Researcher: This site on a short-chain dehydrogenase/reductase (SDR) from Nitzschia inconspicua sets a strand, with its polar backbone, among helices bearing aromatic and aliphatic side chains. How does a 71-residue minibinder satisfy both kinds of chemistry?

Target sequence: MGDHIDALLYNAGSGVFKSFADTSYDEFALSWKVGPSGIFLWTKACLPHMPSGSCIGLTGATASWRGMPYTAAFASSKMATRGLGQALARDLGPSKGIHVFHVIIDGLVDLGDTTKQQFPDKKKTELLDPAEIANVYYMLSQQPLTCWTHEIHVGAGDAYGSIASI

Starting binder: MSENFKKLLELFIASISEGDDYLYVAAVVRLNSDDSLAAAIEMFDKNGERRISFESANLEELEKKLIEFVE

Computed backbone of the complex, before any changes:
């Protein structure tokens, strides 16, 4: 690779959705290892190579701000990630010129046939378009120092009756 | 506006799978003014037993490797 890193994108997904009683410690620890611990380690490794104007993009979910049943591992990890993102933004923004942002993706992403097969009753307008989500990340990555967004929430307009993060 | 960076972002977002628990990290090492880029990607399954680390300056190669991993 080159001598510098223009963007660190961190997308952690854990499929641990179980009652507290059924969640093993190893499953819980894995969520934290890949979530906030992984972000810490990747940021440490990338930071020496990240010039002013670079960014760190963190992917969140409804669980980043709202813990629901069956999400002890997932929500605790995502909320820790949100807190870590805030601390990194306040530190690395002024000291390094690095834009740290957190994108809460609240809803189902349209993965085409896979999503249609799993959720046949969902209208296409109730699903998030991955290209439009990518446009959001791109826009955030290009923001000038004088107008940074730290946290943004995205959801499909026709799903707003069930959106959880507002 | 970098169209290749947007394409990488779209691929990154599309690799989020509701049914398969893959852990995705991407670092974009360089964004060039000619719209080329290089990226390093690391992925694991939910048990941490299937790990792929790769690096490419070719967006088509990155896409192919991501598709091969999730299939």
């Amino acid at each position: 690779m080159g001598d510098h890193i223009d963007a660190l994108l961190y997308n952690a997904g854990s499929g641990v959705f179980k009652s507290f009683a059924d969640t093993s410690y190893d499953e819980f620890a894995l969520s934290w290892k890949v979530g906030p611990s992984g972000i810490f380690l990747w940021t440490k490794a990338c930071l020496p190579h990240m010039p002013s104007g670079s960014c760190i993009g963190l992917t969140g979910a409804t669980a980043s701000w709202r813990g629901m049943p069956y999400t002890a591992a997932f929500a605790s990890s995502k909320m820790a990630t949100r807190g870590l993102g805030q601390a990194l933004a306040r530190d690395l923004g002024p000291s390094k010129g690095i834009h740290v942002f957190h994108v809460i993706i609240d809803g189902l992403v349209d993965l085409g046939d896979t999503t249609k097969q799993q959720f046949p009753d969902k209208k296409k307008t109730e699903l998030l378009d991955p290209a439009e989500i990518a446009n959001v990340y791109y826009m955030l990555s290009q923001q000038p120092l004088t107008c940074w967004t730290h946290e943004i929430h995205v959801g499909a307009g026709d799903a707003y009756g069930s959106i959880a993060s507002i | 506006m970098s169209e290749n960076f947007k394409k990488l972002l779209e691929l990154f977002i599309a690799s989020i799978s509701e049914g398969d628990d893959y852990l995705y990290v991407a670092a974009v090492v360089r964004l060039n003014s000619d719209d080329s880029l290089a990226a390093a990607i690391e992925m694991f399954d939910k048990n941490g037993e299937r790990r792929i680390s790769f690096e490419s300056a070719n967006l088509e190669e990155l896409e192919k490797k991501l598709i091969e991993f999730v299939e």

Modeller: Every structure and binding outcome here is computed rather than measured. Each mutant is compared with the working design, the best so far. Residues are the binder's unless I call them the target's.

Researcher: What's the binding verdict on Val29Gln?

Modeller: Unfavorable: much weaker predicted binding. Val29, on the first strand, only grazes target Met1, Ile5 and Asp6. The mutant has no reliable placement, so I can only infer that the strand prefers a compact, nonpolar residue here.

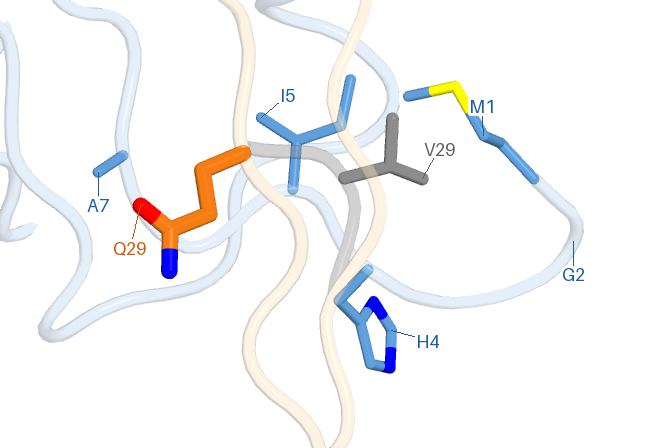
Val29Gln near target Met1, Ile5 and Ala7, with the old side chain gray, the new one orange and target residues blue. The close-ups each come from a single predicted structure, whose polar contacts are dashed; the description keeps to bonds found in a majority of the models.

Researcher: Judge Val25Ile: does binding drop?

Modeller: No, predicted binding climbs, and Ile25 enters the working design. On the first strand, light contact with target Leu9, Tyr10 and Asn11 gives way to a backbone hydrogen bond with that asparagine. Ser17 gains target Val109, while Phe12 loses target Asn11. The larger side chain may settle the strand into better pairing.

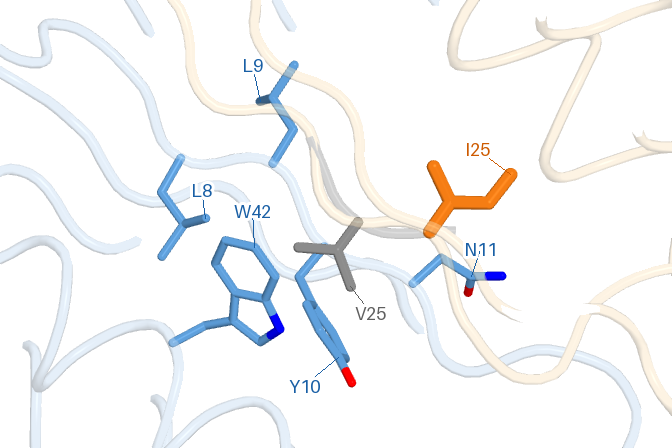
Val25Ile beside target Leu9, Tyr10 and Asn11.

Researcher: Does Val28Lys make the association less stable?

Modeller: No, modelled stability is about the same, so Val28 stays. This strand position keeps target Ile5 and Cys46 and trades target Trp42 for target Met1, while Ala27 stops packing against target Leu9. Lysine's hydrocarbon stem may partly replace valine.

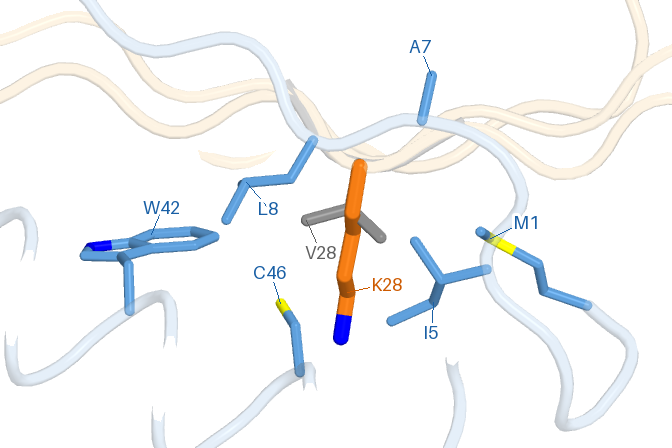
Val28Lys among target Met1, Ile5, Trp42 and Cys46.

Researcher: Does Phe5Tyr reduce the binder's hold?

Modeller: Yes, the predicted hold is reduced, and Phe5 stays. Either ring, on the first helix, rests against target Tyr138. Tyrosine also reaches target Ser141, but binder Leu9 and Ala27 both lose packing with target Leu9. Accommodating the hydroxyl may disturb that nonpolar cluster.

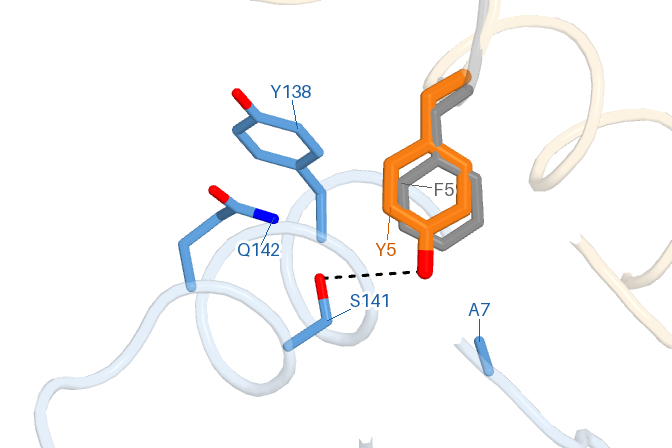
Phe5Tyr beside target Tyr138 and Ser141.

Researcher: What would you expect from Ala14Trp?

Modeller: Expect roughly unchanged binding, so it isn't kept. Alanine on the first helix brushes target Leu111, whereas tryptophan lies against it, and Tyr24 gains a hydrogen bond to target Trp42. The added contacts bring no evident benefit.

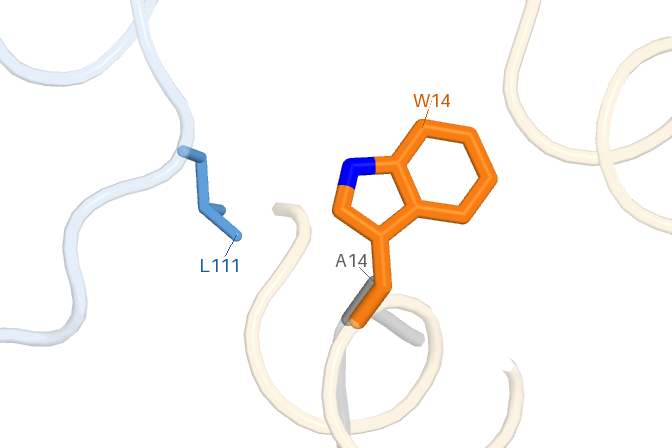
Ala14Trp beside target Leu111.

Researcher: What's the verdict on Met1Val/Asp20Thr?

Modeller: Unfavorable: weaker predicted binding, so both loop mutations are dropped. Position 1 skims target Tyr138 either way, and position 20 loses its faint touch on target Ser14. These small changes don't clearly explain the result, and neither mutation can be blamed alone.

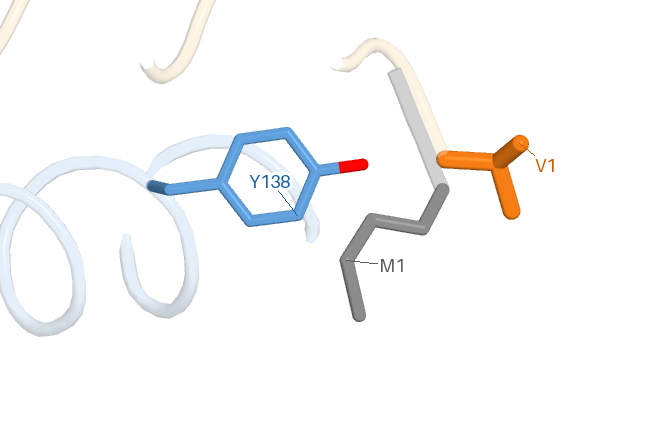
Met1Val beside target Tyr138.

Researcher: Judge Ala26Glu/Ala27His: does binding drop?

Modeller: Yes, predicted binding drops sharply. In the working design, Ala26 nestles against target Tyr10 and Trp42, and Ala27 pairs backbones with target Leu9. The mutant cannot be placed with confidence. Larger polar side chains plausibly crowd this strand pairing, so both alanines stay.

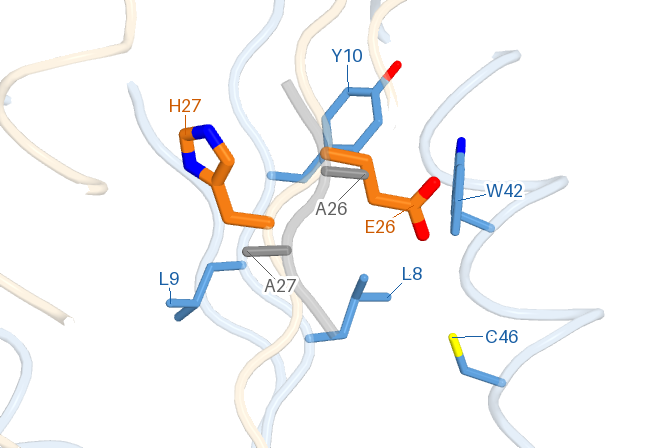
Ala26Glu/Ala27His laid onto the earlier design's pose, near target Leu9, Tyr10 and Trp42.

Researcher: Does Leu31Phe make the association less stable?

Modeller: Yes, far less stable in the prediction, so Leu31 stays. This first-strand leucine meets target Asp6 through packing and a backbone hydrogen bond. No trustworthy arrangement emerges with phenylalanine, perhaps because its rigid ring doesn't fit.

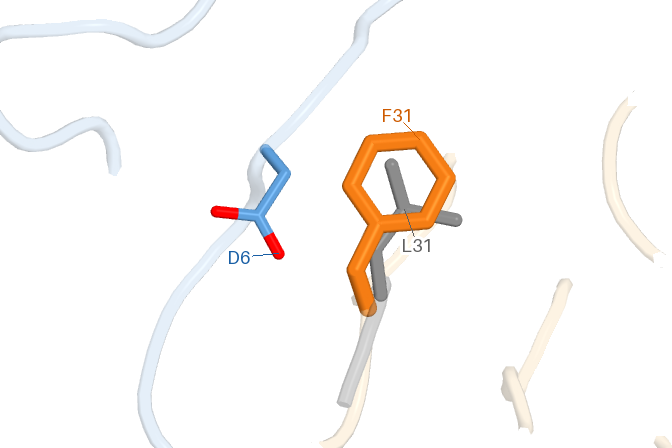
Leu31Phe beside target Asp6.

Researcher: Does Leu9Tyr/Tyr24His reduce the hold?

Modeller: Yes, the predicted hold is greatly reduced, and neither is kept. Helical Leu9 sits among target Leu9, Ala134, Tyr137 and Tyr138, while Tyr24, on the strand, meets target Tyr10 and Trp42. The mutant's placement is uncertain. Crowding at the first patch, poorer nonpolar coverage at the second, or both could be responsible.

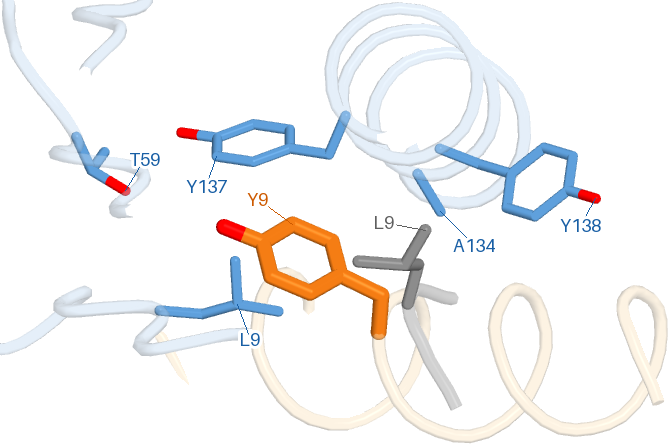
Leu9Tyr among target Leu9, Ala134, Tyr137 and Tyr138.

Researcher: What would you expect from Ser2Asn?

Modeller: Expect stronger binding, probably, and Asn2 joins the working design. This loop position keeps its backbone hydrogen bond to target Tyr138, while Lys6 loses packing with that residue. The contacts don't explain the gain.

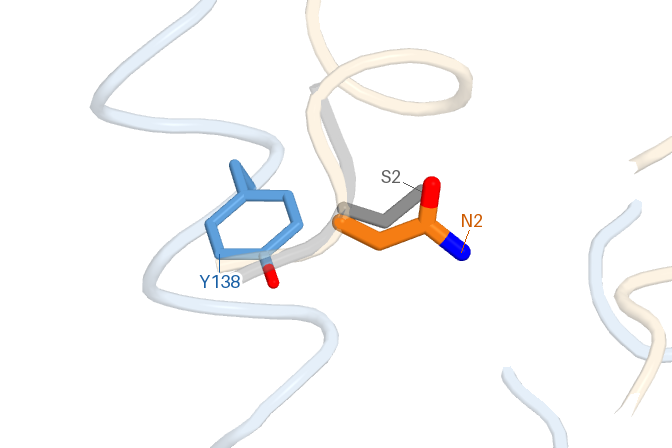
Ser2Asn beside target Tyr138.

Researcher: What's the verdict on Ile16Gln/Leu62Ile?

Modeller: Favorable: stronger predicted binding, and both carry forward. Loop residue Ile16 presses against target Asn11 and Thr59, whereas glutamine only brushes the asparagine. Position 62, on the second helix, has no steady target contact either way. Elsewhere, Val28 gains target Cys46 and Arg30 gains target Gly2. An amide may suit the polar neighbors of position 16, but the two mutations' effects can't be separated.

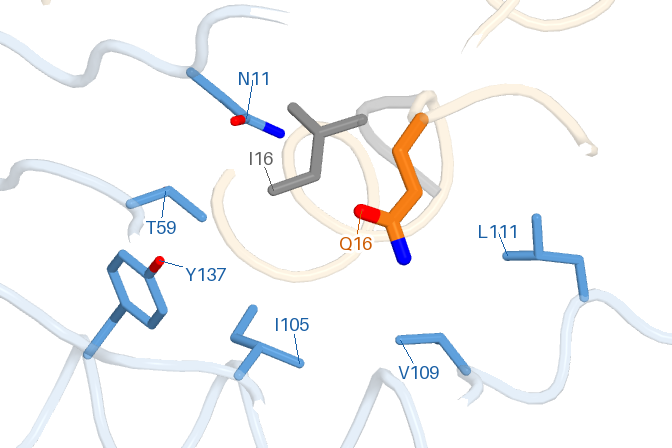
Ile16Gln near target Asn11 and Thr59.

Researcher: Judge Leu59Lys: does binding drop?

Modeller: Yes, predicted binding drops steeply, with no dependable bound structure, so Leu59 stays. It lies on the second helix without lasting target contact, so the interface offers no explanation. A charge here might disrupt the binder's own fold.

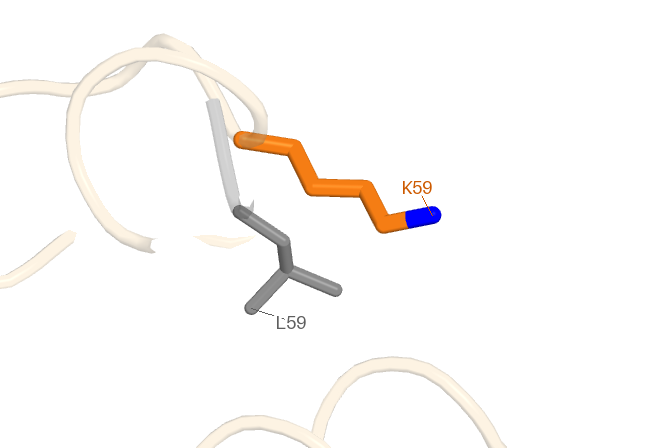
Leu59Lys, with no target residue close enough to draw.

Researcher: Does Lys6Gly/Ala40Arg make the association less stable?

Modeller: No, computed stability is about the same, and neither is adopted. Helical Lys6 lies against target Ala134 and Asn135, hydrogen-bonding to the latter, while glycine merely grazes target Ala134 and Tyr138. Position 40, on the second strand, contacts target Met1 either way. The lysine's bond may be dispensable, unless arginine compensates.

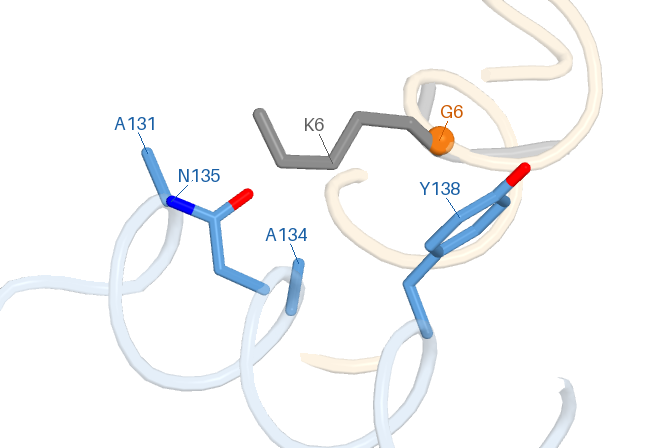
Lys6Gly near target Ala134, Asn135 and Tyr138.

Researcher: Does Glu18Leu reduce the hold?

Modeller: No, the predicted hold is essentially unaffected, so Glu18 stays. This loop glutamate skims target Leu111 and Thr114. Leucine makes fuller nonpolar contact with target Leu111, apparently to little advantage.

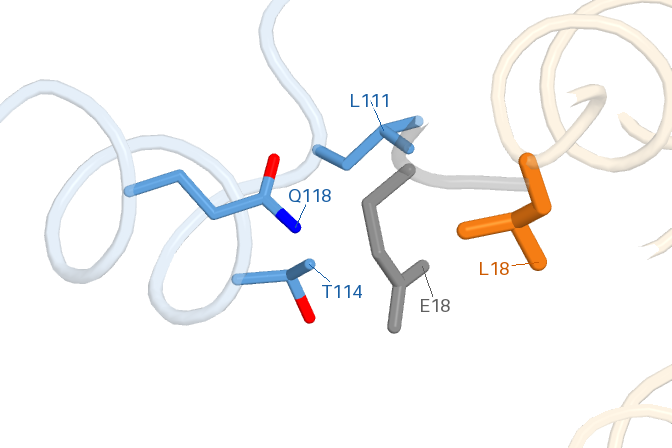
Glu18Leu near target Leu111 and Thr114.

Researcher: What would you expect from Ile13Val/Ala27Val?

Modeller: Expect roughly unchanged binding, and neither is kept. Shortening helical residue 13 loses target Ala134 but retains target Pro130, Ile133 and Tyr137. Val27 preserves the backbone bond and packing with target Leu9. Phe12 gains target Asn11 and Tyr137, and Val29 gains target Ala7, so gains and losses may balance.

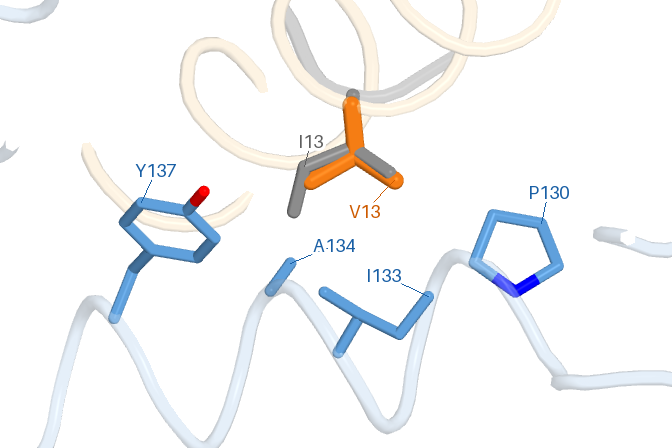
Ile13Val among target Pro130, Ile133, Ala134 and Tyr137.

Researcher: What's the verdict on Asp20Glu?

Modeller: Indifferent: no real predicted change, so Asp20 stays. The loop's hydrogen bond to target Ser14 becomes one involving backbone, and Gln16 gains a hydrogen bond to target Asn11. Either acid seems to fit.

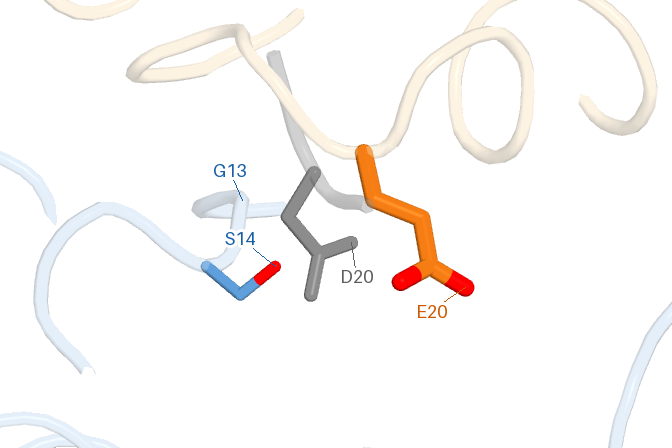
Asp20Glu beside target Gly13 and Ser14.

Researcher: Which design is best overall?

Modeller: The one carrying Ser2Asn/Ile16Gln/Val25Ile/Leu62Ile, which has a confidently modelled interface and is predicted to bind far better than the start.

Its sequence: MNENFKKLLELFIASQSEGDDYLYIAAVVRLNSDDSLAAAIEMFDKNGERRISFESANLEEIEKKLIEFVE

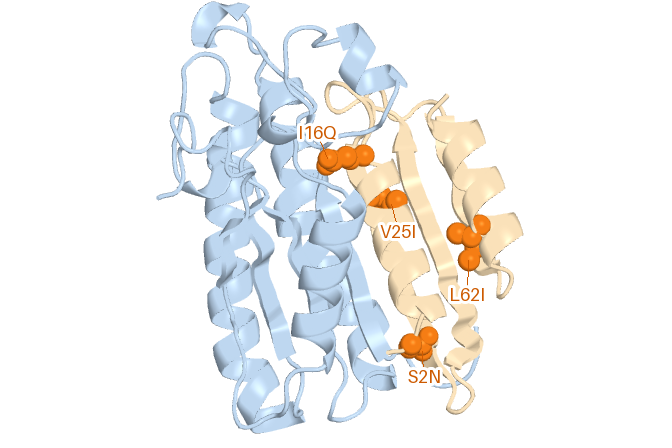
The final complex, with the target pale blue, the binder pale orange and side chains that differ from the start as orange spheres.

Researcher: What does this target want from a binder?

Modeller: The predictions favor a strand whose backbone pairs with the target's through positions 23, 25, 27 and 29. They prefer isoleucine to valine at 25, valine to glutamine at 29 and leucine to phenylalanine at 31. Aromatic Tyr24 and small Ala26 cover target Tyr10 and Trp42, with a small nonpolar residue at 27.

Alongside, they favor a nonpolar helix face of Phe5, Leu9, Phe12 and Ile13 against target Leu9 and the target helix around Tyr137 and Tyr138. Asn2 is favored, as is Gln16 together with Ile62, while extra packing against target Leu111 earns little. They argue against a ring hydroxyl at 5, lysine at 59, and the pairs Glu26/His27, Tyr9/His24 and Val1/Thr20.